# Tuning a minibinder against a sensor histidine kinase

The target is a HAMP domain-containing sensor histidine kinase from Eubacteriales, possibly a single domain of it.

Target sequence: MVLEMLDLSRLEAGKVKLSRDEFSLADLTKAIFEKLQMAAEAKELQISYEFPEQSTIVADENRIAQVVENFATNAVKYTPAGGSVTVRIQNNRGKTTFSIENDSDPLSDEALAKVWDTFYRVDESRSGGGTGLGLAIAKNIVELHGGKCSVRNTKTGVEFGFSL

Starting minibinder: SREHMTEEEREDFALLLHLAERLYRQRHYEQLGMLLDYMEREYTPIDPDLKRQFRALRRAYERRMQ

In silico complex, binder last:
């Protein structure tokens, strides 16, 4: 927790320099979901990938891994047993969009407005949950790359994403 | 046997003080307590100007926890 606090403070203060290089966003994403495979299998989750043939982006791979891990761990954690998780990458006119949609109850209007805020947690009563820092860190990383984060309710759940 | 903080330590400590003040204003006292304990443990020595700010915030936090 405190190391995440320091990381967030450095990100917000503009003290972080990105180490940009080319990498496959799809390969990075698959590697992250491989690390989550046991948790996903324990819940019998249905994970689908909708990736283009080319997913190479220019960004800080380690920092983008933090973003993807945050979205992926949330999706695995909050999807009910037997539920679905869909991971999408799209390329449109030089803009790459990444999203993870998972089955869940919808977020309230308050949650949609505040989920990116430092220490915001949708379920304050749950112990042992996340620190409330991960989405704030993810937002800062994406914005440092010049991108935007997004969240929305879908027909069957919630979608978290970013564009670069 | 160090008498002063490095410039990097001062910069990091100042960032953590700013975060601690934000946690106090937002009433995130559990996180604030953890942060204050970390700062006191990991930054030795603390330069006098920063130490005054830290002590003021620590006192405010402790009054809230009573």
């Amino acid at each position: 927790m405190v190391l995440e606090m320091l990381d967030l403070s450095r990100l917000e203060a503009g003290k972080v320099k990105l180490s940009r290089d080319e990498f496959s966003l799809a390969d990075l994403t698959k590697a992250i979901f491989e690390k989550l495979q046991m948790a996903a299998e324990a819940k019998e989750l249905q994970i689908s990938y909708e990736f283009p043939e080319q997913s190479t982006i220019v960004a800080d791979e380690n920092r983008i891994a933090q973003v993807v891990e945050n979205f992926a761990t949330n999706a695995v954690k909050y999807t009910p047993a037997g539920g679905s998780v869909t991971v999408r990458i799209q390329n449109n006119r030089g803009k790459t969009t990444f999203s993870i949609e998972n089955d869940s109850d919808p977020l309230s209007d308050e949650a949609l407005a505040k989920v990116w805020d430092t220490f915001y947690r949708v379920d304050e009563s749950r112990s042992g949950g996340g620190t409330g820092l991960g989405l704030a860190i993810a937002k800062n990383i994406v914005e440092l790359h010049g991108g935007k984060c997004s969240v929305r309710n879908t027909k069957t759940g919630v979608e978290f994403g970013f564009s670069l | 046997s160090r008498e002063h903080m490095t410039e990097e330590e001062r910069e990091d400590f100042a960032l953590l003080l700013h975060l601690a003040e934000r946690l106090y204003r937002q009433r995130h006292y559990e996180q604030l307590g953890m942060l204050l304990d970390y700062m006191e443990r990991e930054y030795t020595p603390i330069d006098p100007d920063l130490k005054r700010q830290f002590r003021a915030l620590r006192r405010a936090y402790e009054r809230r926890m009573q």

Every structure and binding outcome here is a prediction from a modeled interface, not a measurement.

## The helices facing the target's N-terminus

We begin with the binder mutations E11K+L16N+L19E+Q26K, all in helix 1. Leu16 rests on target Leu6 and Leu19 on target Met5, while Glu11 and Gln26 only graze target Lys15 and Phe119, respectively. Predicted affinity decreases sharply relative to the starting design, which remains the current lead. The variant cannot be placed reliably on the target. Making two interface leucines polar is a plausible cause, though no mutation is tested alone.

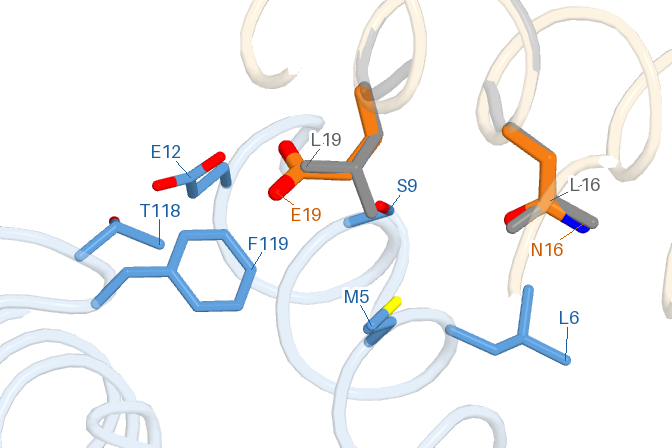
L19E and L16N near target Met5 and Leu6, with the variant laid onto the earlier pose (old side chains gray, new ones orange, target residues blue). Throughout, dashed lines are the polar contacts of just the one model drawn; a bond that most other predictions lack is treated as absent in the text.

Y38F removes the hydroxyl from a helix 2 tyrosine that lies against target Val2. My guess is that this leaves predicted binding about the same, so the lead keeps Tyr38. Phenylalanine still meets Val2, suggesting that the ring supplies the contact and the hydroxyl adds little.

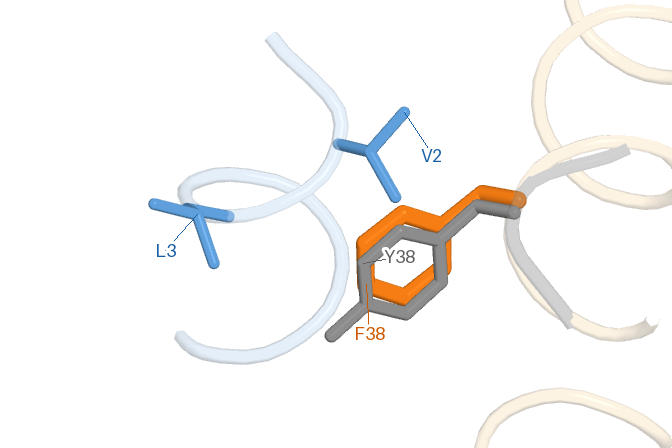
Y38F beside target Val2 and Leu3.

L19F puts an aromatic ring in place of the leucine on target Met5. For this variant, the modeled strength of binding grows, and it becomes the current lead. Phe19 keeps Met5 and also reaches target Leu8 and Phe119. The larger side chain probably fills a hydrophobic patch that leucine covers only in part.

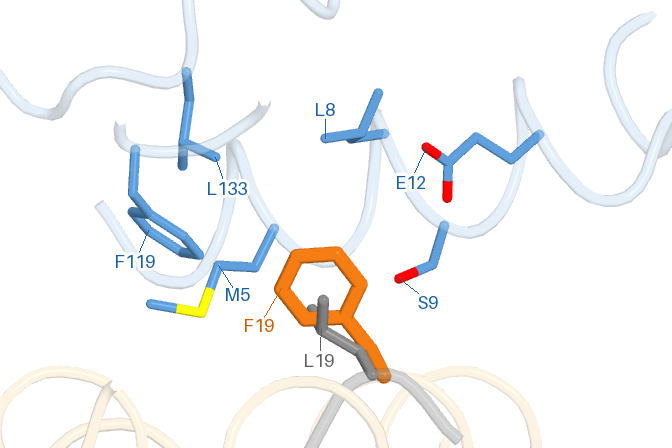
L19F among target Met5, Leu8 and Phe119.

M34Q changes the helix 2 methionine that touches target Met1. Predicted affinity is roughly maintained, and the lead keeps Met34. Glutamine only brushes target Met1 and Val2, so close hydrophobic contact here appears to be worth little.

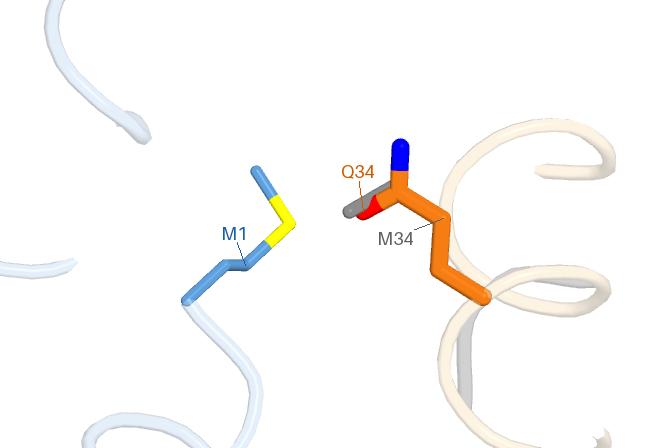
M34Q next to target Met1.

D12E lengthens a helix 1 aspartate that touches target Leu6 and forms a salt bridge with target Arg10. I expect binding to be essentially unchanged, so Asp12 stays. Glutamate preserves the bridge, although the Leu6 contact goes, as does the one between binder Leu15 and Arg10. The negative charge may matter more than the length of the side chain.

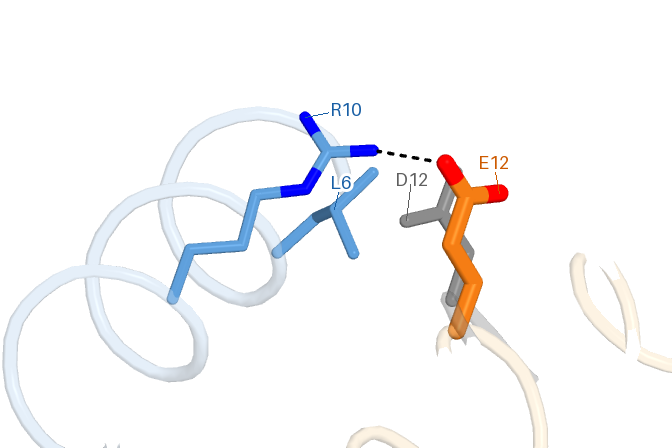
D12E with target Leu6 and Arg10.

F19Q puts an amide where the ring meets target Met5, Leu8 and Phe119. The computed strength of binding shrinks, and Phe19 stays. Gln19 forms hydrogen bonds with target Ser9 and Glu12, and binder Arg22 gains one with target Thr118, but the ring's hydrophobic contacts are gone. Polar groups already bond well to water, so new hydrogen bonds probably cannot repay that loss.

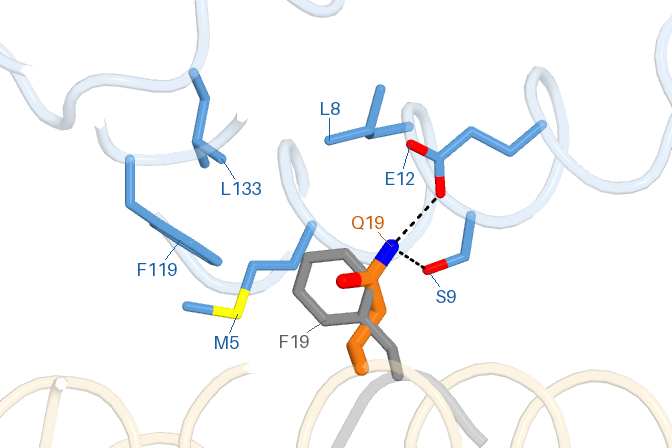
F19Q near target Met5, Leu8, Ser9, Glu12 and Phe119.

## The surface around target Phe119

R22K+L23F+E30S+Y38H alters both contacting helices. In the lead, Arg22 and Glu30 form salt bridges with target Glu12 and Arg126, respectively, Leu23 touches target Phe119, and Tyr38 touches target Val2. Predicted affinity decreases steeply, and the lead stands. No dependable binding arrangement emerges. Disturbed salt bridges or crowding at position 23 could be responsible, but their effects cannot be separated.

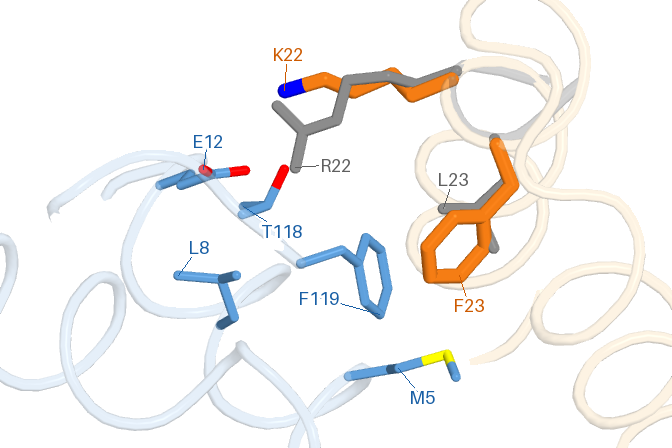
L23F and R22K near target Glu12 and Phe119, with the variant laid onto the earlier pose.

Next comes F19L+Q31P+M34R+P45V. Phe19 covers target Met5, Leu8 and Phe119, Gln31 also touches Phe119, and Met34 touches target Met1; Pro45 sits in a loop with no steady target contact. My prediction is that this combination weakens binding, so none of it is kept. Pro31 and Arg34 retain their predecessors' partners and Val45 finds none, but Leu19 reaches only Met5. Losing the ring is a likely cost, given the earlier comparison of leucine and phenylalanine.

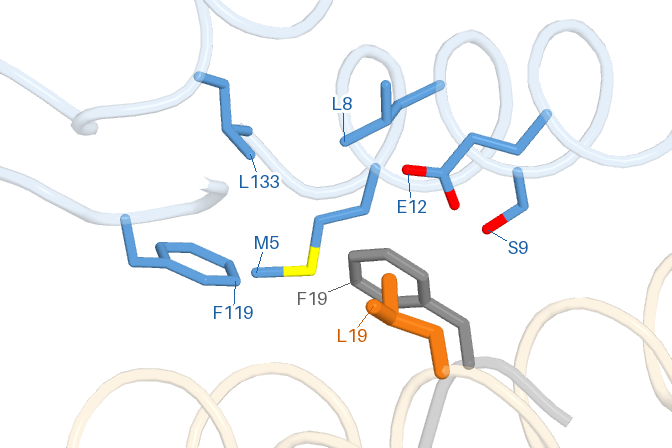
F19L among target Met5, Leu8 and Phe119.

Q31P alone replaces the helix 2 glutamine that touches target Phe119. For this variant, the modeled strength of binding grows, making it the current lead. Pro31 touches target Met5 as well as Phe119. Proline is often tolerated near the start of a helix, and its compact nonpolar ring may suit this surface better than an amide. A useful mutation can thus be hidden within an unfavorable combination.

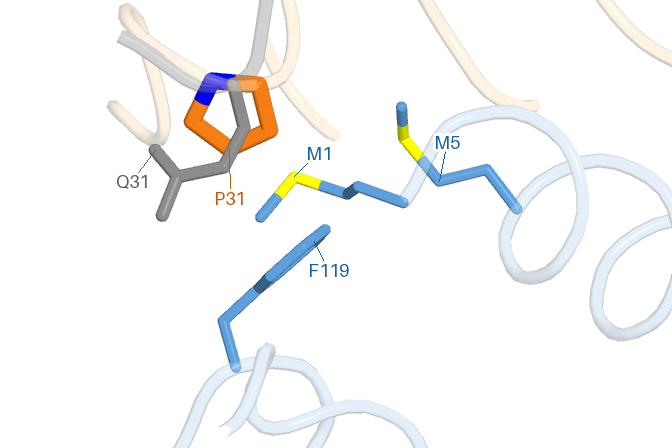
Q31P near target Met1, Met5 and Phe119.

A20G+L23A+Y24F trims three side chains in helix 1. Only Leu23 has a steady target partner, Phe119. Predicted affinity increases, and all three mutations enter the lead. Ala23 merely skims Phe119, and Gly20 and Phe24 make no lasting target contact. Elsewhere, binder Phe19 engages target Thr118 and Phe119 while leaving Ser9, binder Asp12 meets target Leu6, and binder Pro31 slips off Met5. Less bulk may let the helix settle differently, but no single mutation can take the credit.

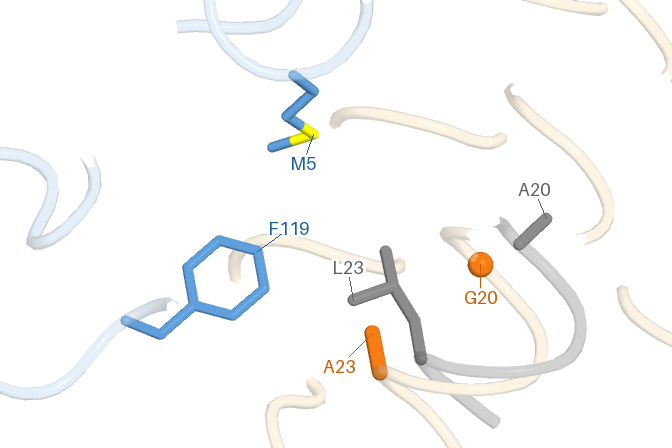
L23A and A20G near target Met5 and Phe119.

## The hydrophobic center and the adjoining loop

L15H+F19V+M34T+Y38R changes residues across the binding face. Leu15 lies against target Ser9 and Arg10, and Phe19 against target Met5, Leu8, Thr118 and Phe119. Met34 and Tyr38 cover target Met1 and Val2, respectively. I expect much weaker binding, and the lead is unchanged. The modeled complex has no trustworthy geometry, probably because so much nonpolar surface disappears at once.

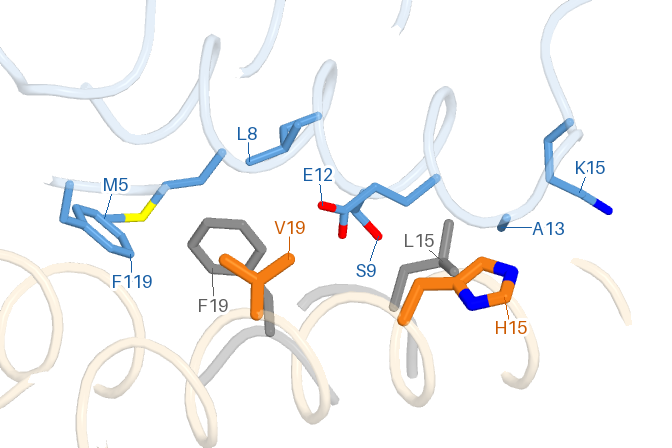
F19V and L15H near target Met5, Leu8, Ser9 and Phe119, among others.

H28S shortens a binder loop residue that touches target Phe119. The computed strength of binding shrinks, so His28 stays. Serine still touches Phe119, binder Ala23 moves closer to that ring, and binder Arg22 gains a hydrogen bond to target Thr118. These contacts do not explain the decline.

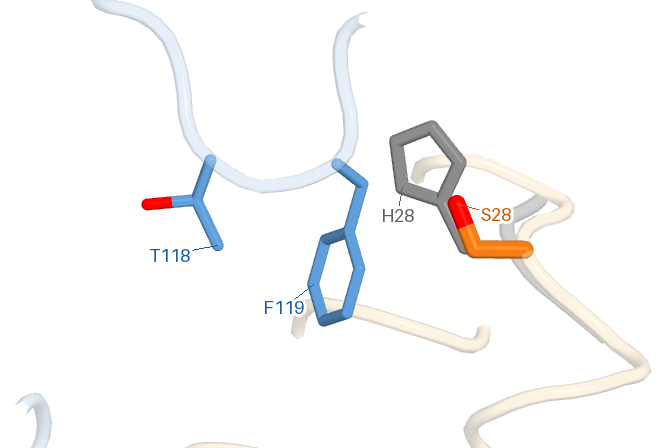
H28S beside target Thr118 and Phe119.

M34Q is now applied to the current lead, where Met34 still touches target Met1. Predicted affinity is approximately maintained, and methionine is retained. Glutamine again makes only glancing contact with target Met1 and Val2, supporting the idea that this position is tolerant.

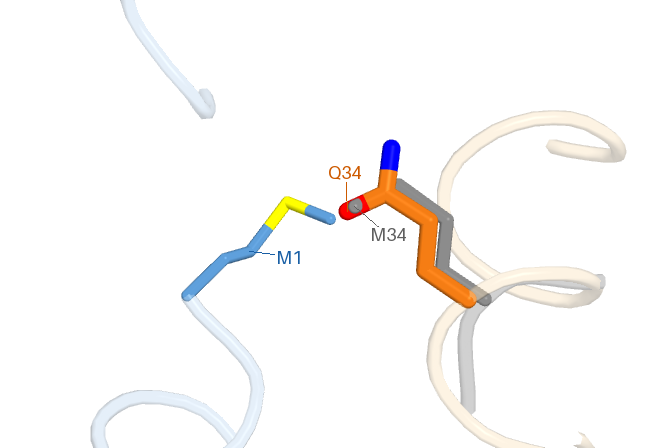
M34Q with target Met1.

In Q26R+H28S+A56R+E62D, the one replaced residue with a steady target contact is His28, on Phe119. Gln26 is in helix 1, and Ala56 and Glu62 are in helix 3. My guess is that this set strengthens predicted binding, and all four mutations join the lead.

Arg26 forms a salt bridge with target Asp117 and lies against Phe119. Ser28 keeps its Phe119 contact, while Arg56 and Asp62 stay clear of the target. Binder Arg22 and Ala23 also engage Phe119, although Pro31 leaves it and Phe19 leaves target Leu8. Arginine can pair with an acid while laying its long side chain on an aromatic ring. That makes Q26R the likeliest contributor, especially as H28S alone was unfavorable, but it is not tested in isolation.

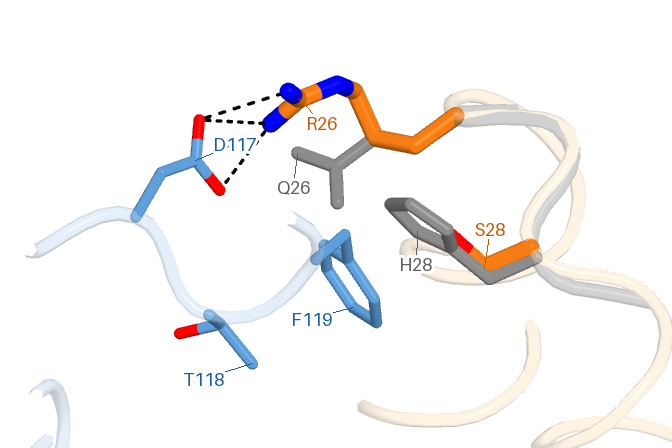
H28S and Q26R beside target Asp117, Thr118 and Phe119.

## The charged flanks of helix 1

D12N+L16K+A23S affects Asp12, which touches target Leu6 and pairs with target Arg10; Leu16, which lies among target Val2, Met5 and Leu6; and Ala23, on target Phe119. For this variant, the modeled strength of binding shrinks drastically, and the lead holds. Its position on the target is uncertain. Neutralizing a salt bridge partner and putting a charge into a hydrophobic patch could both contribute.

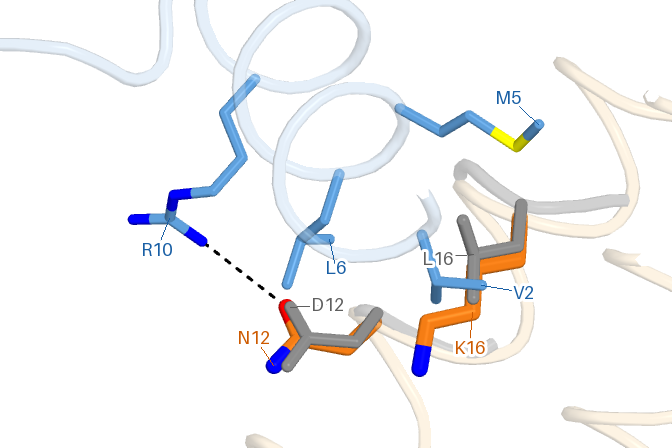
D12N and L16K near target Val2, Met5, Leu6 and Arg10.

F19L+R26E+M34R replaces the ring on target Met5, Thr118 and Phe119, the arginine on target Asp117 and Phe119, and the methionine on target Met1. Predicted affinity decreases greatly, so these mutations are dropped. Leu19 loses Thr118, while Arg34 still touches Met1. Glu26 loses the salt bridge and only grazes Thr118 and Phe119. A new bridge from binder Glu11 to target Lys15 does not make up the difference. The charge reversal near Asp117 probably compounds the loss of the ring.

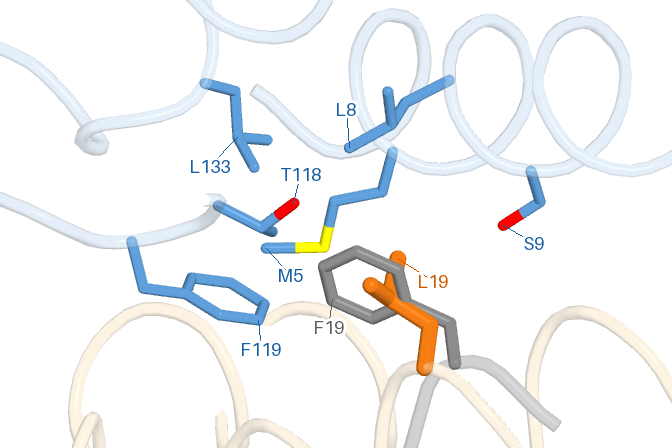
F19L near target Met5, Thr118 and Phe119.

L16T+F19Y+A23V+R26Q changes the leucine on target Val2, Met5 and Leu6, along with three residues touching target Phe119. Of those, Phe19 also meets target Met5 and Thr118, and Arg26 pairs with target Asp117. I predict far weaker binding, and the lead stays. Thr16 only brushes target Leu6 and Ser9, and Tyr19 lies against Met5 and Ser9, away from Phe119. Val23 keeps its contact, but Gln26 loses the salt bridge. The cost is probably shared, so this does not rule out tyrosine by itself.

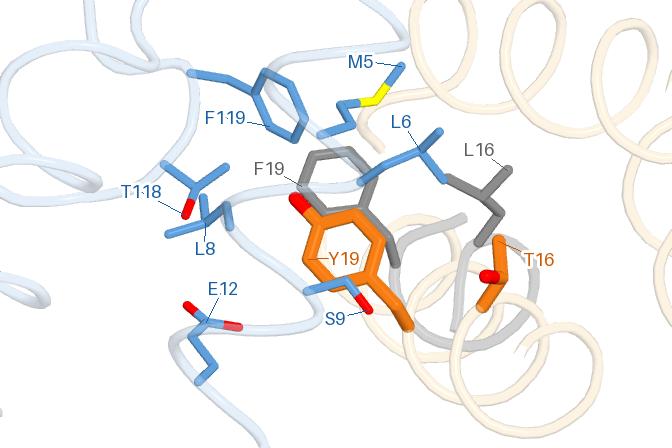
F19Y and L16T near target Met5, Leu6, Ser9 and Phe119.

E8R reverses the charge of a helix 1 residue that makes only marginal contact with target Arg10. The computed strength of binding persists at about the same level, and Glu8 is kept. Arg8 puts a like charge near Arg10, but a flexible side chain at the rim can probably let water screen the repulsion.

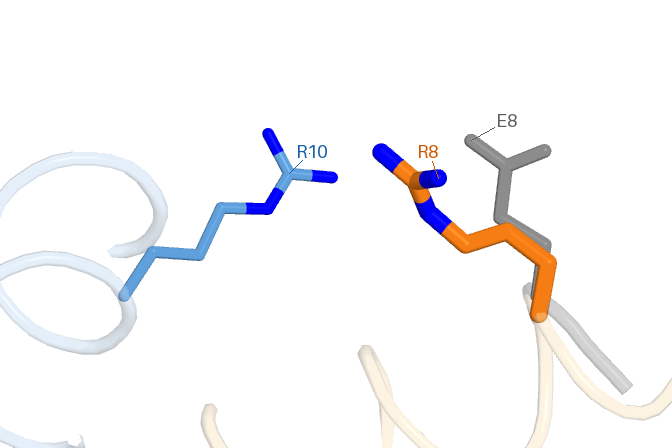
E8R beside target Arg10.

## What the target wants from a binder

The best design carries L19F+A20G+L23A+Y24F+Q26R+H28S+Q31P+A56R+E62D. It is predicted to bind far better than the starting design, with a confidently modeled interface.

Final minibinder: SREHMTEEEREDFALLLHFGERAFRRRSYEPLGMLLDYMEREYTPIDPDLKRQFRRLRRAYDRRMQ

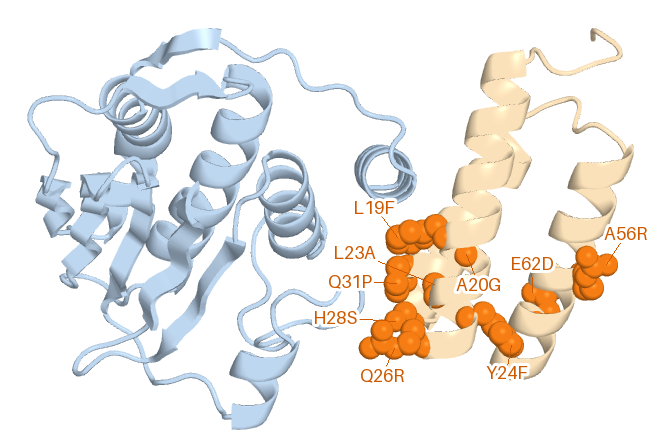
The whole final complex, with the target pale blue, the binder pale orange and side chains that differ from the start as orange spheres.

The predictions favor a hydrophobic center on binder helix 1. Phe19, over target Met5, Thr118 and Phe119, has the most direct support, having outperformed both leucine and glutamine. Binder Leu16 covers target Val2, Met5 and Leu6, and binder Leu15 meets target Leu6 and Arg10. On helix 2, Leu35 and an aromatic ring at 38 complete the cover over target Val2, while position 34 tolerates glutamine. Proline is favored over glutamine at 31, although its direct contacts fade in the final design.

Around that center, the models favor complementary charges: an acid at binder position 12 for target Arg10, Arg22 for target Glu12, and Arg26 for target Asp117. Both binder arginines also touch target Phe119, as do the small Ala23 and Ser28, which earn their places only within combinations.

The predictions argue against shrinking the ring at 19 or trading it for hydrogen bonds. They also discourage polar residues at 16 and removal of the flanking salt bridges, although that evidence comes from designs with several mutations at once.